# A nanobody against SKP1-like protein 1A

How does a binder grip a surface lined with glutamates, whose charged groups are already well served by water? That is the problem posed by this site on SKP1-like protein 1A from Ipomoea, where acidic side chains surround small nonpolar patches. All structures and effects here come from comparing predicted interfaces, not from measurement.

Target: MSSSGANDGEKMVRLRTNDGEEFEVAESVAALSQTIKFVVEDSSMGENSVIPLPKVDGETLAKILEYCEVHTAAGKTNAEKKEFDQKFVEVEQAELYVLLTAADYLAISELKEKLVRRVVDMIKGKTPEEIRKTFNMENDLSPEEEEEIRNENPWAL

Starting nanobody: QVQLQESGGGLVQAGGSLRLSCAASGRTSSINSIGWFRQAPGKEREFVATVRLNAPLRVYADFVKGRFTLSRDNAKNMVYLQMNSLKPEDTAVYYCGALLDELLSLKPEYYDYWGQGTQVTVSS

Structure prediction before any mutation:
Amino acid sequence: MSSSGANDGEKMVRLRTNDGEEFEVAESVAALSQTIKFVVEDSSMGENSVIPLPKVDGETLAKILEYCEVHTAAGKTNAEKKEFDQKFVEVEQAELYVLLTAADYLAISELKEKLVRRVVDMIKGKTPEEIRKTFNMENDLSPEEEEEIRNENPWAL
Amino acid sequence: QVQLQESGGGLVQAGGSLRLSCAASGRTSSINSIGWFRQAPGKEREFVATVRLNAPLRVYADFVKGRFTLSRDNAKNMVYLQMNSLKPEDTAVYYCGALLDELLSLKPEYYDYWGQGTQVTVSS
């Protein structure tokens, strides 16, 4: 039975990203992440405790939690969720890699599977050289950005 | 089509408190999030805090350190920012912004409508 207490009355989880942003989110939304769920269930921490998420920044977590909110929201139809998911994975290659890394860290299995499927679609039919080009040399990458990607993805060389 | 009005700014001594209000009118059912940003002279707008209007999600900037609390009254289309333990570095014009195209964002360039701003001045 739904409560008239609205969203402000739900049990909240506090999360801190690697750039210091602090999120307050409903436990039901955050629990789509098995990483967060495990900490919440295993912890004797009080209501004021903060769960650090050292491998994700604030903007990435905001996007991930947007996905989690849509998939836990009362009143969203399966069609609305599918439409959201299609738009969610239609991002540039660099952002897709960031989201996939975050979804893997947070252990959000359904999101990870959707992102992996999108990666597979992007590389389908490409040679290893074409794949390296897709991930290493974007048209709008600066020399500094290319060096950063190279250092983070040594297998792509 | 959305109008935002901030209020509650003023002059306060360090360690003091202020409560900012953001009143939304117009096509308020289209608003996904209300965010607070601040701007000191010569600086760009800096994220302070944001709240989803119809979901249990709030985000606070690193510098807030638990000193500020967002709350909302959806029946009145109001969002409040309670600011405690104020520091001289908190001196700025505070703006509320409305986000319509995305559900949530920490970046001011994604916000579609803005209020006029309210000055907060914290004396040492």

Numbering is sequential along each chain rather than by an antibody scheme. Every mutation is in the nanobody and is made on the running best, initially the starting design.

## The CDR2 and CDR3 loops

Round 1 combines Ala55Pro + Leu103Glu + Leu104Asp, and computed binding goes down sharply, with no reliable pose. The original residues rest against target Glu69, Glu66 and Ala62, respectively. Two new carboxylates facing an acidic helix probably meet repulsion, though the proline may also contribute.

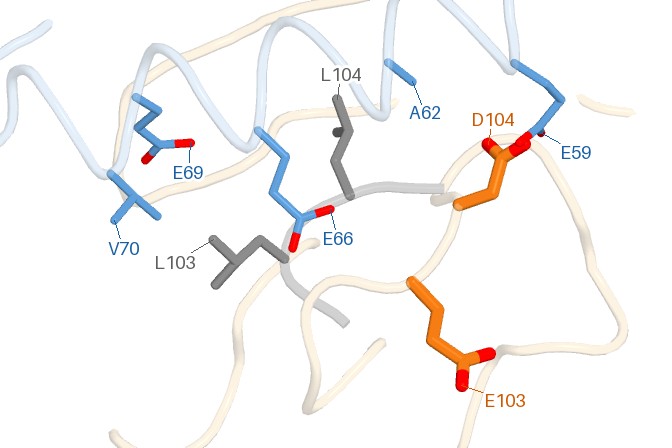
Leu103Glu and Leu104Asp, overlaid on the earlier pose near target Ala62 and Glu66, with old side chains gray, new ones orange and target residues blue. Only one of the repeated predictions is pictured each time, with dashes for its possible hydrogen bonds; only those that persist from model to model count as bonds in the text.

With Leu57Trp in round 2, computed binding falls steeply. Leucine nestles against target Val25 and Leu65, whereas the mutant cannot be placed confidently. An indole ring is probably too large for this nonpolar patch.

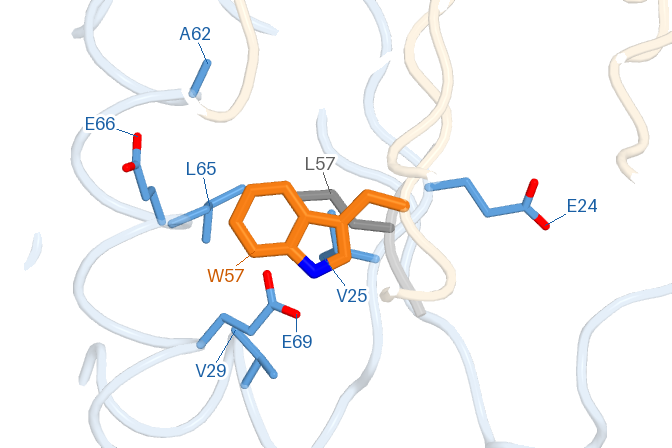
Leu57Trp near target Val25 and Leu65.

Round 3, Leu106Thr, brings a large drop in computed binding and no dependable pose. Leucine touches target Glu21 and Gly58 while its backbone hydrogen-bonds to Glu59. Threonine, shorter and branched close to the backbone, may be unable to fill that space.

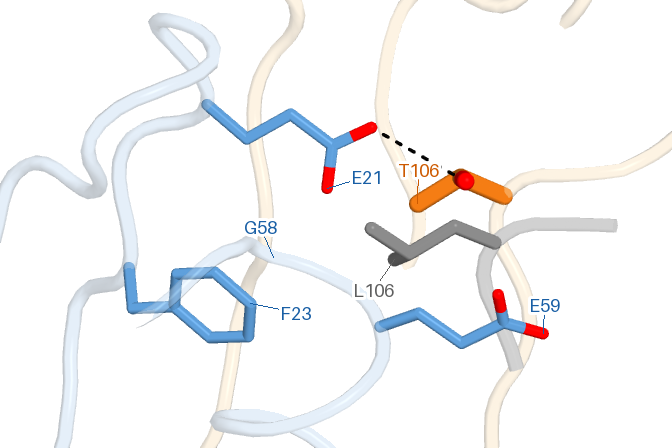
Leu106Thr near target Glu21, Gly58 and Glu59.

Ala55Ser, in round 4, sends computed binding up substantially. Alanine merely touches target Glu69, but serine hydrogen-bonds to it, plausibly giving the carboxylate a partner at little cost in bulk. Elsewhere, binder Glu102 gains a salt bridge with target Lys87, and binder Leu103 moves from target Glu66 to Phe84 and Phe88. This becomes the running best.

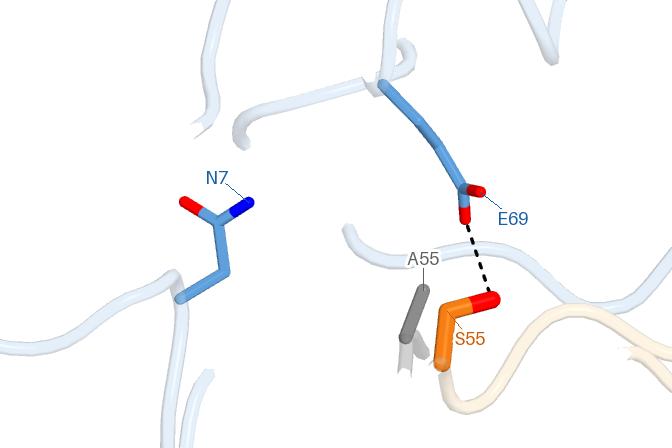
Ala55Ser beside target Glu69.

## The strand pairing and the helical face

In round 5, Arg58Glu + Ser105Lys + Tyr110Ile drives computed binding far down, leaving the pose uncertain. Arg58 has both a backbone hydrogen bond and a salt bridge to target Glu24, so reversing its charge probably introduces repulsion. However, Ser105 also hydrogen-bonds to target Glu59, which Tyr110 grazes, and the effects cannot be separated.

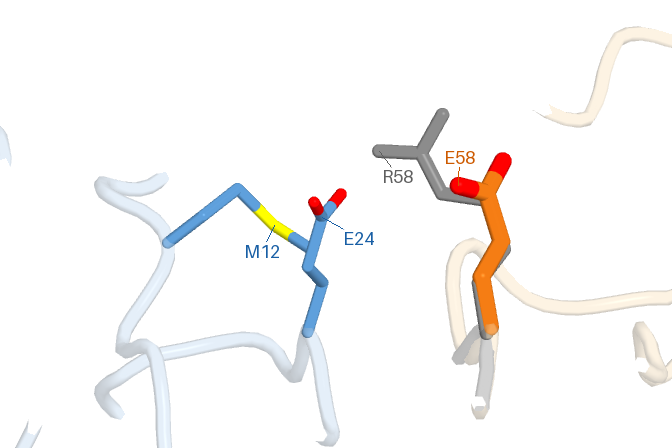
Arg58Glu, overlaid on the earlier pose near target Met12 and Glu24.

Round 6 pairs Arg58Lys + Tyr110Arg, and computed binding goes up. Lys58 keeps the backbone bond to target Glu24 but not the salt bridge, and Arg110 lies near the like-charged target Lys63. Binder Leu103 gains a backbone bond to target Glu66, while binder Arg52 and Glu102 lose salt bridges to target Glu66 and Lys87. These contacts do not readily explain the gain. Both mutations carry forward.

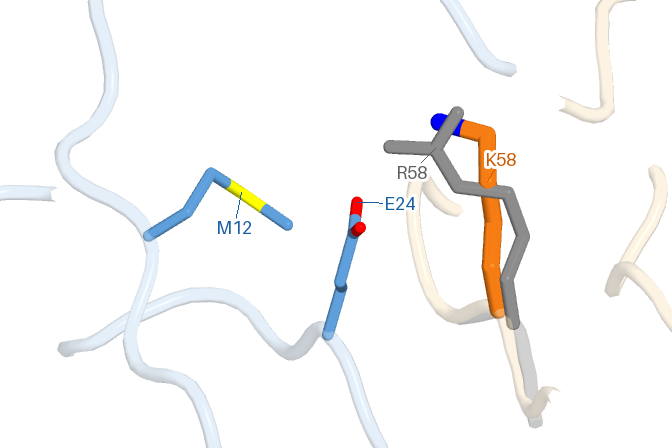
Arg58Lys near target Met12 and Glu24.

Computed binding drops heavily with round 7's Asn54Tyr + Ser55Ala + Pro108Ala, and no convincing pose emerges. Only Ser55 has a steady target contact beforehand, its hydrogen bond to Glu69. Removing it is a likely cause, although the other mutations could alter loop shape.

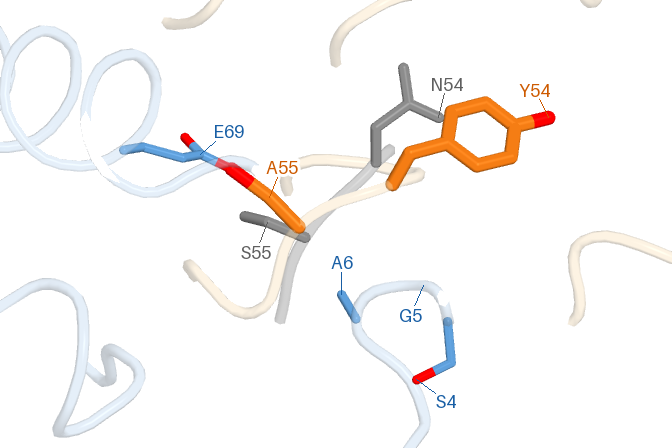
Ser55Ala and Asn54Tyr near target Ser4, Gly5, Ala6 and Glu69.

Round 8 introduces Arg52Lys + Leu53Trp + Leu104Ile, and computed binding rises. Position 52 switches its salt bridge from target Glu69 to Glu66. Ile104 retains the contact with target Ala62 and the backbone bond to Glu66, and also leans on Lys63 and Glu66. Position 53 has no lasting target contact before or after. Binder Asn32 now hydrogen-bonds to target Glu66, and binder Glu102 recovers its salt bridge to target Lys87. Better pairing of Glu66 may explain the gain. All three mutations join the running best.

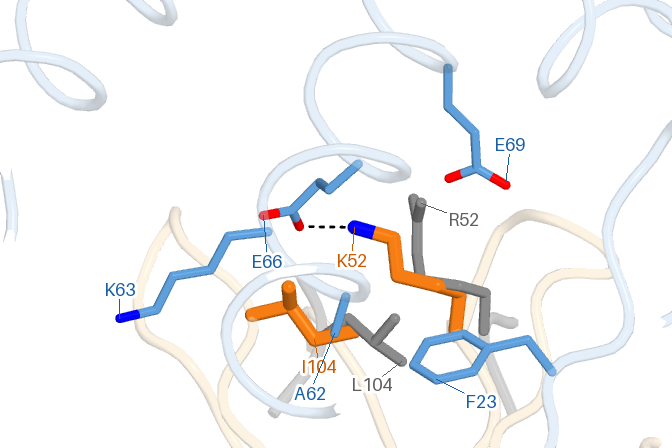
Leu104Ile and Arg52Lys near target Ala62, Lys63, Glu66 and Glu69.

## Side chains along the loops

Leu103Phe + Leu106Gln, in round 9, leaves computed binding about level, and neither is kept. Phe103 still meets target Phe84 and Phe88 and also reaches Lys63 and Lys87. Gln106 trades leucine's contacts with target Gly58, Glu59 and Ala62 for hydrogen bonds to Glu21 and the Gly58 backbone. Set beside threonine, this suggests that reach matters more than hydrophobicity at 106.

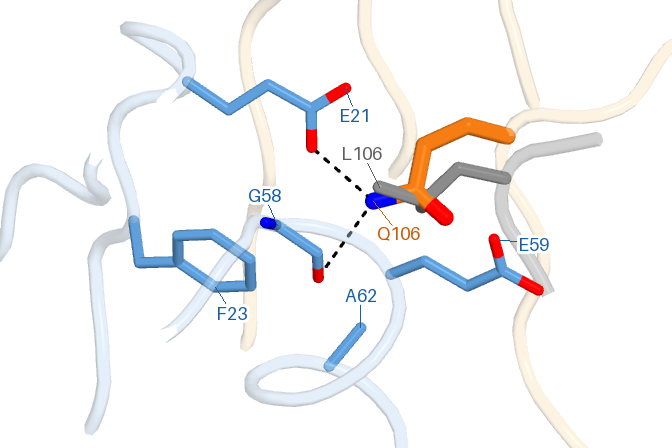
Leu106Gln near target Glu21, Gly58, Glu59 and Ala62.

Round 10 tests Asn32Phe + Val59Phe + Ile104Tyr, and computed binding plunges, with no trustworthy pose. Phenylalanine cannot reproduce Asn32's side-chain hydrogen bonding near target Glu66. The other rings may crowd the places where Val59 meets target Phe23 and Ile104 meets target Ala62.

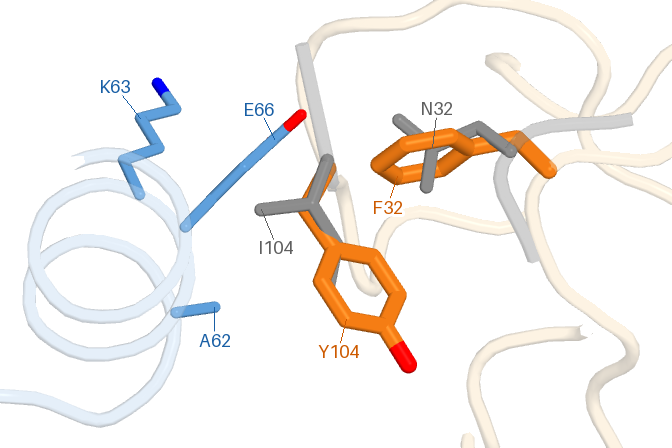
Ile104Tyr and Asn32Phe near target Ala62, Lys63 and Glu66.

For Pro56Gly + Leu57Phe + Ser105Asp in round 11, computed binding goes down a long way and the pose is unresolved. Glycine removes the ring touching target Met12, phenylalanine enlarges the residue against target Val25 and Leu65, and aspartate puts a negative charge where serine bonds to target Glu59. Any could be responsible, though crowding at 57 would agree with round 2.

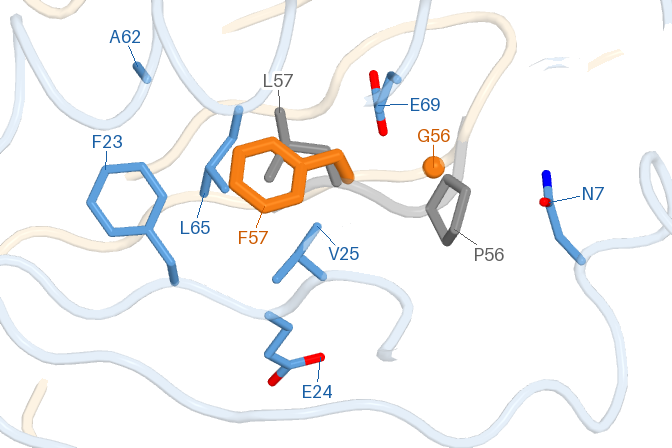
Leu57Phe and Pro56Gly, overlaid on the earlier pose near target Val25, Leu65 and Glu69.

Round 12 makes Ile104Leu alone, and computed binding holds steady. Leucine loses touch with target Lys63 but keeps Ala62 and Glu66, including the backbone bond. Isoleucine stays, although it seems not to account for round 8's gain by itself.

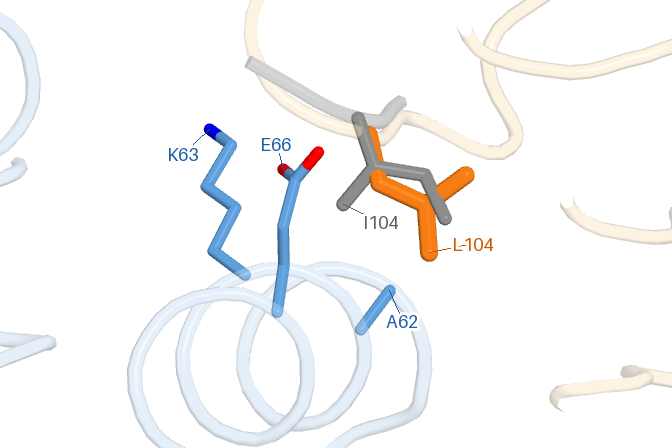
Ile104Leu near target Ala62, Lys63 and Glu66.

## Around target Glu66 and Glu69

Asn54Asp + Ser55Ala + Ile104Leu, in round 13, lowers computed binding greatly. Ala55 only brushes target Glu69, while Leu104 and binder Asn32 lose their hydrogen bonds to target Glu66. Binder Lys52 gains a salt bridge to target Glu69, apparently too little compensation. Position 54 still has no steady contact, but its new charge may be unwelcome near this acidic surface.

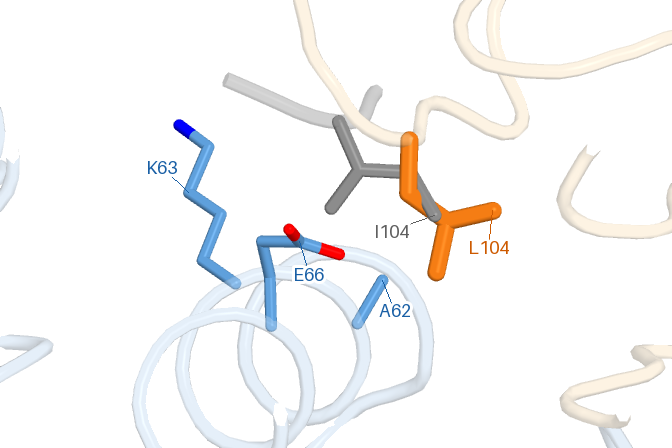
Ile104Leu near target Ala62, Lys63 and Glu66.

In round 14, Pro56Lys makes no clear difference to computed binding and is not retained. Lysine preserves the contact with target Met12 and adds a hydrogen bond to the backbone of Asn7. Proline's rigidity therefore appears dispensable.

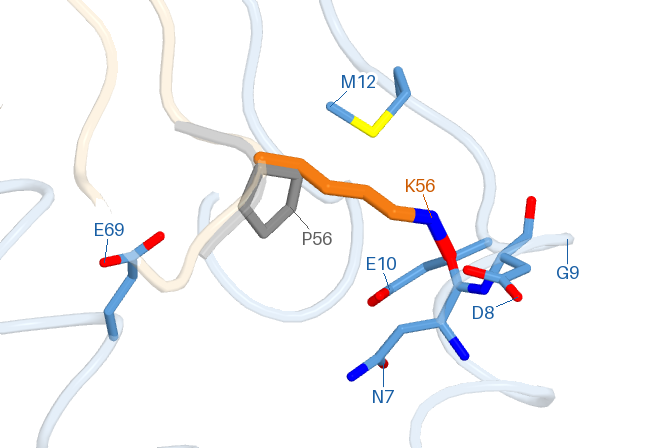
Pro56Lys near target Asn7 and Met12.

Round 15 combines Lys52Arg + Ser55Ala + Ile104Leu, and computed binding goes down. Arg52 bridges to target Glu69 instead of Glu66, and Ala55 gives up the hydrogen bond to Glu69. Leu104 retains only target Ala62, and binder Asn32 and Glu102 lose their bonds to target Glu66 and Lys87. Since Ile104Leu alone is neutral, positions 52 and 55 are the likelier causes.

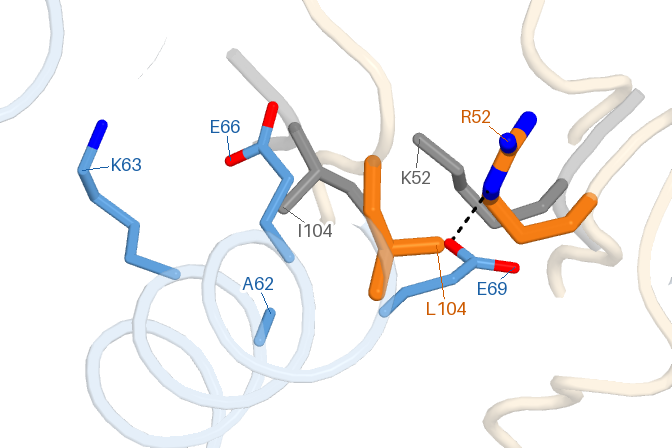
Ile104Leu and Lys52Arg near target Ala62, Glu66 and Glu69.

## The assembled interface

The best design overall comes from round 8 and carries Arg52Lys + Leu53Trp + Ala55Ser + Arg58Lys + Leu104Ile + Tyr110Arg. Its modelled interface is confident, and its computed binding is far above that of the start.

Final nanobody: QVQLQESGGGLVQAGGSLRLSCAASGRTSSINSIGWFRQAPGKEREFVATVKWNSPLKVYADFVKGRFTLSRDNAKNMVYLQMNSLKPEDTAVYYCGALLDELISLKPERYDYWGQGTQVTVSS

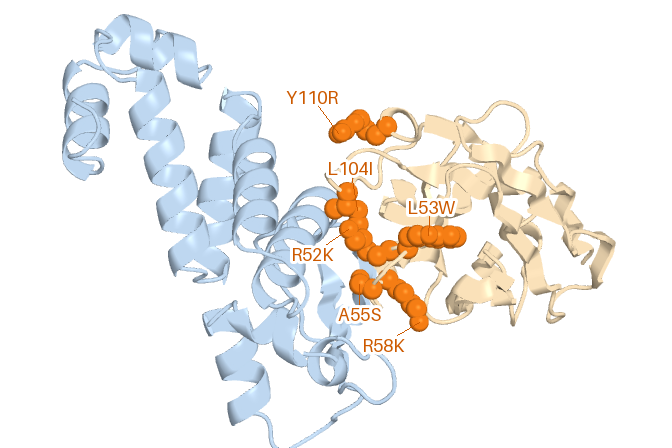
The final complex, with the target pale blue, the binder pale orange and side chains that differ from the start as orange spheres.

The predictions favor small hydrogen-bond donors and positive charge facing the target's helical glutamates. Binder Ser55, at target Glu69, has the clearest support. Binder Lys52 and Asn32 pair with target Glu66, and binder Ser105 with target Glu59, though none is tested alone. Binder Glu102 supplies the opposite charge for target Lys87, while the backbones of binder residues 58 and 60 pair with target Glu24 and Glu22.

Between these polar contacts, the predictions favor a close fit: leucine at binder position 57 against target Val25 and Leu65, leucine or isoleucine at 104 against target Ala62, leucine or phenylalanine at 103 against target Phe84 and Phe88, and leucine or glutamine at 106 beside target Gly58. They argue against tryptophan at 57, threonine at 106 and loss of the hydroxyl at 55. Less certainly, because these appear only in combination, they disfavor new acids facing the target's glutamates and aromatic rings at binder positions 32, 59 and 104.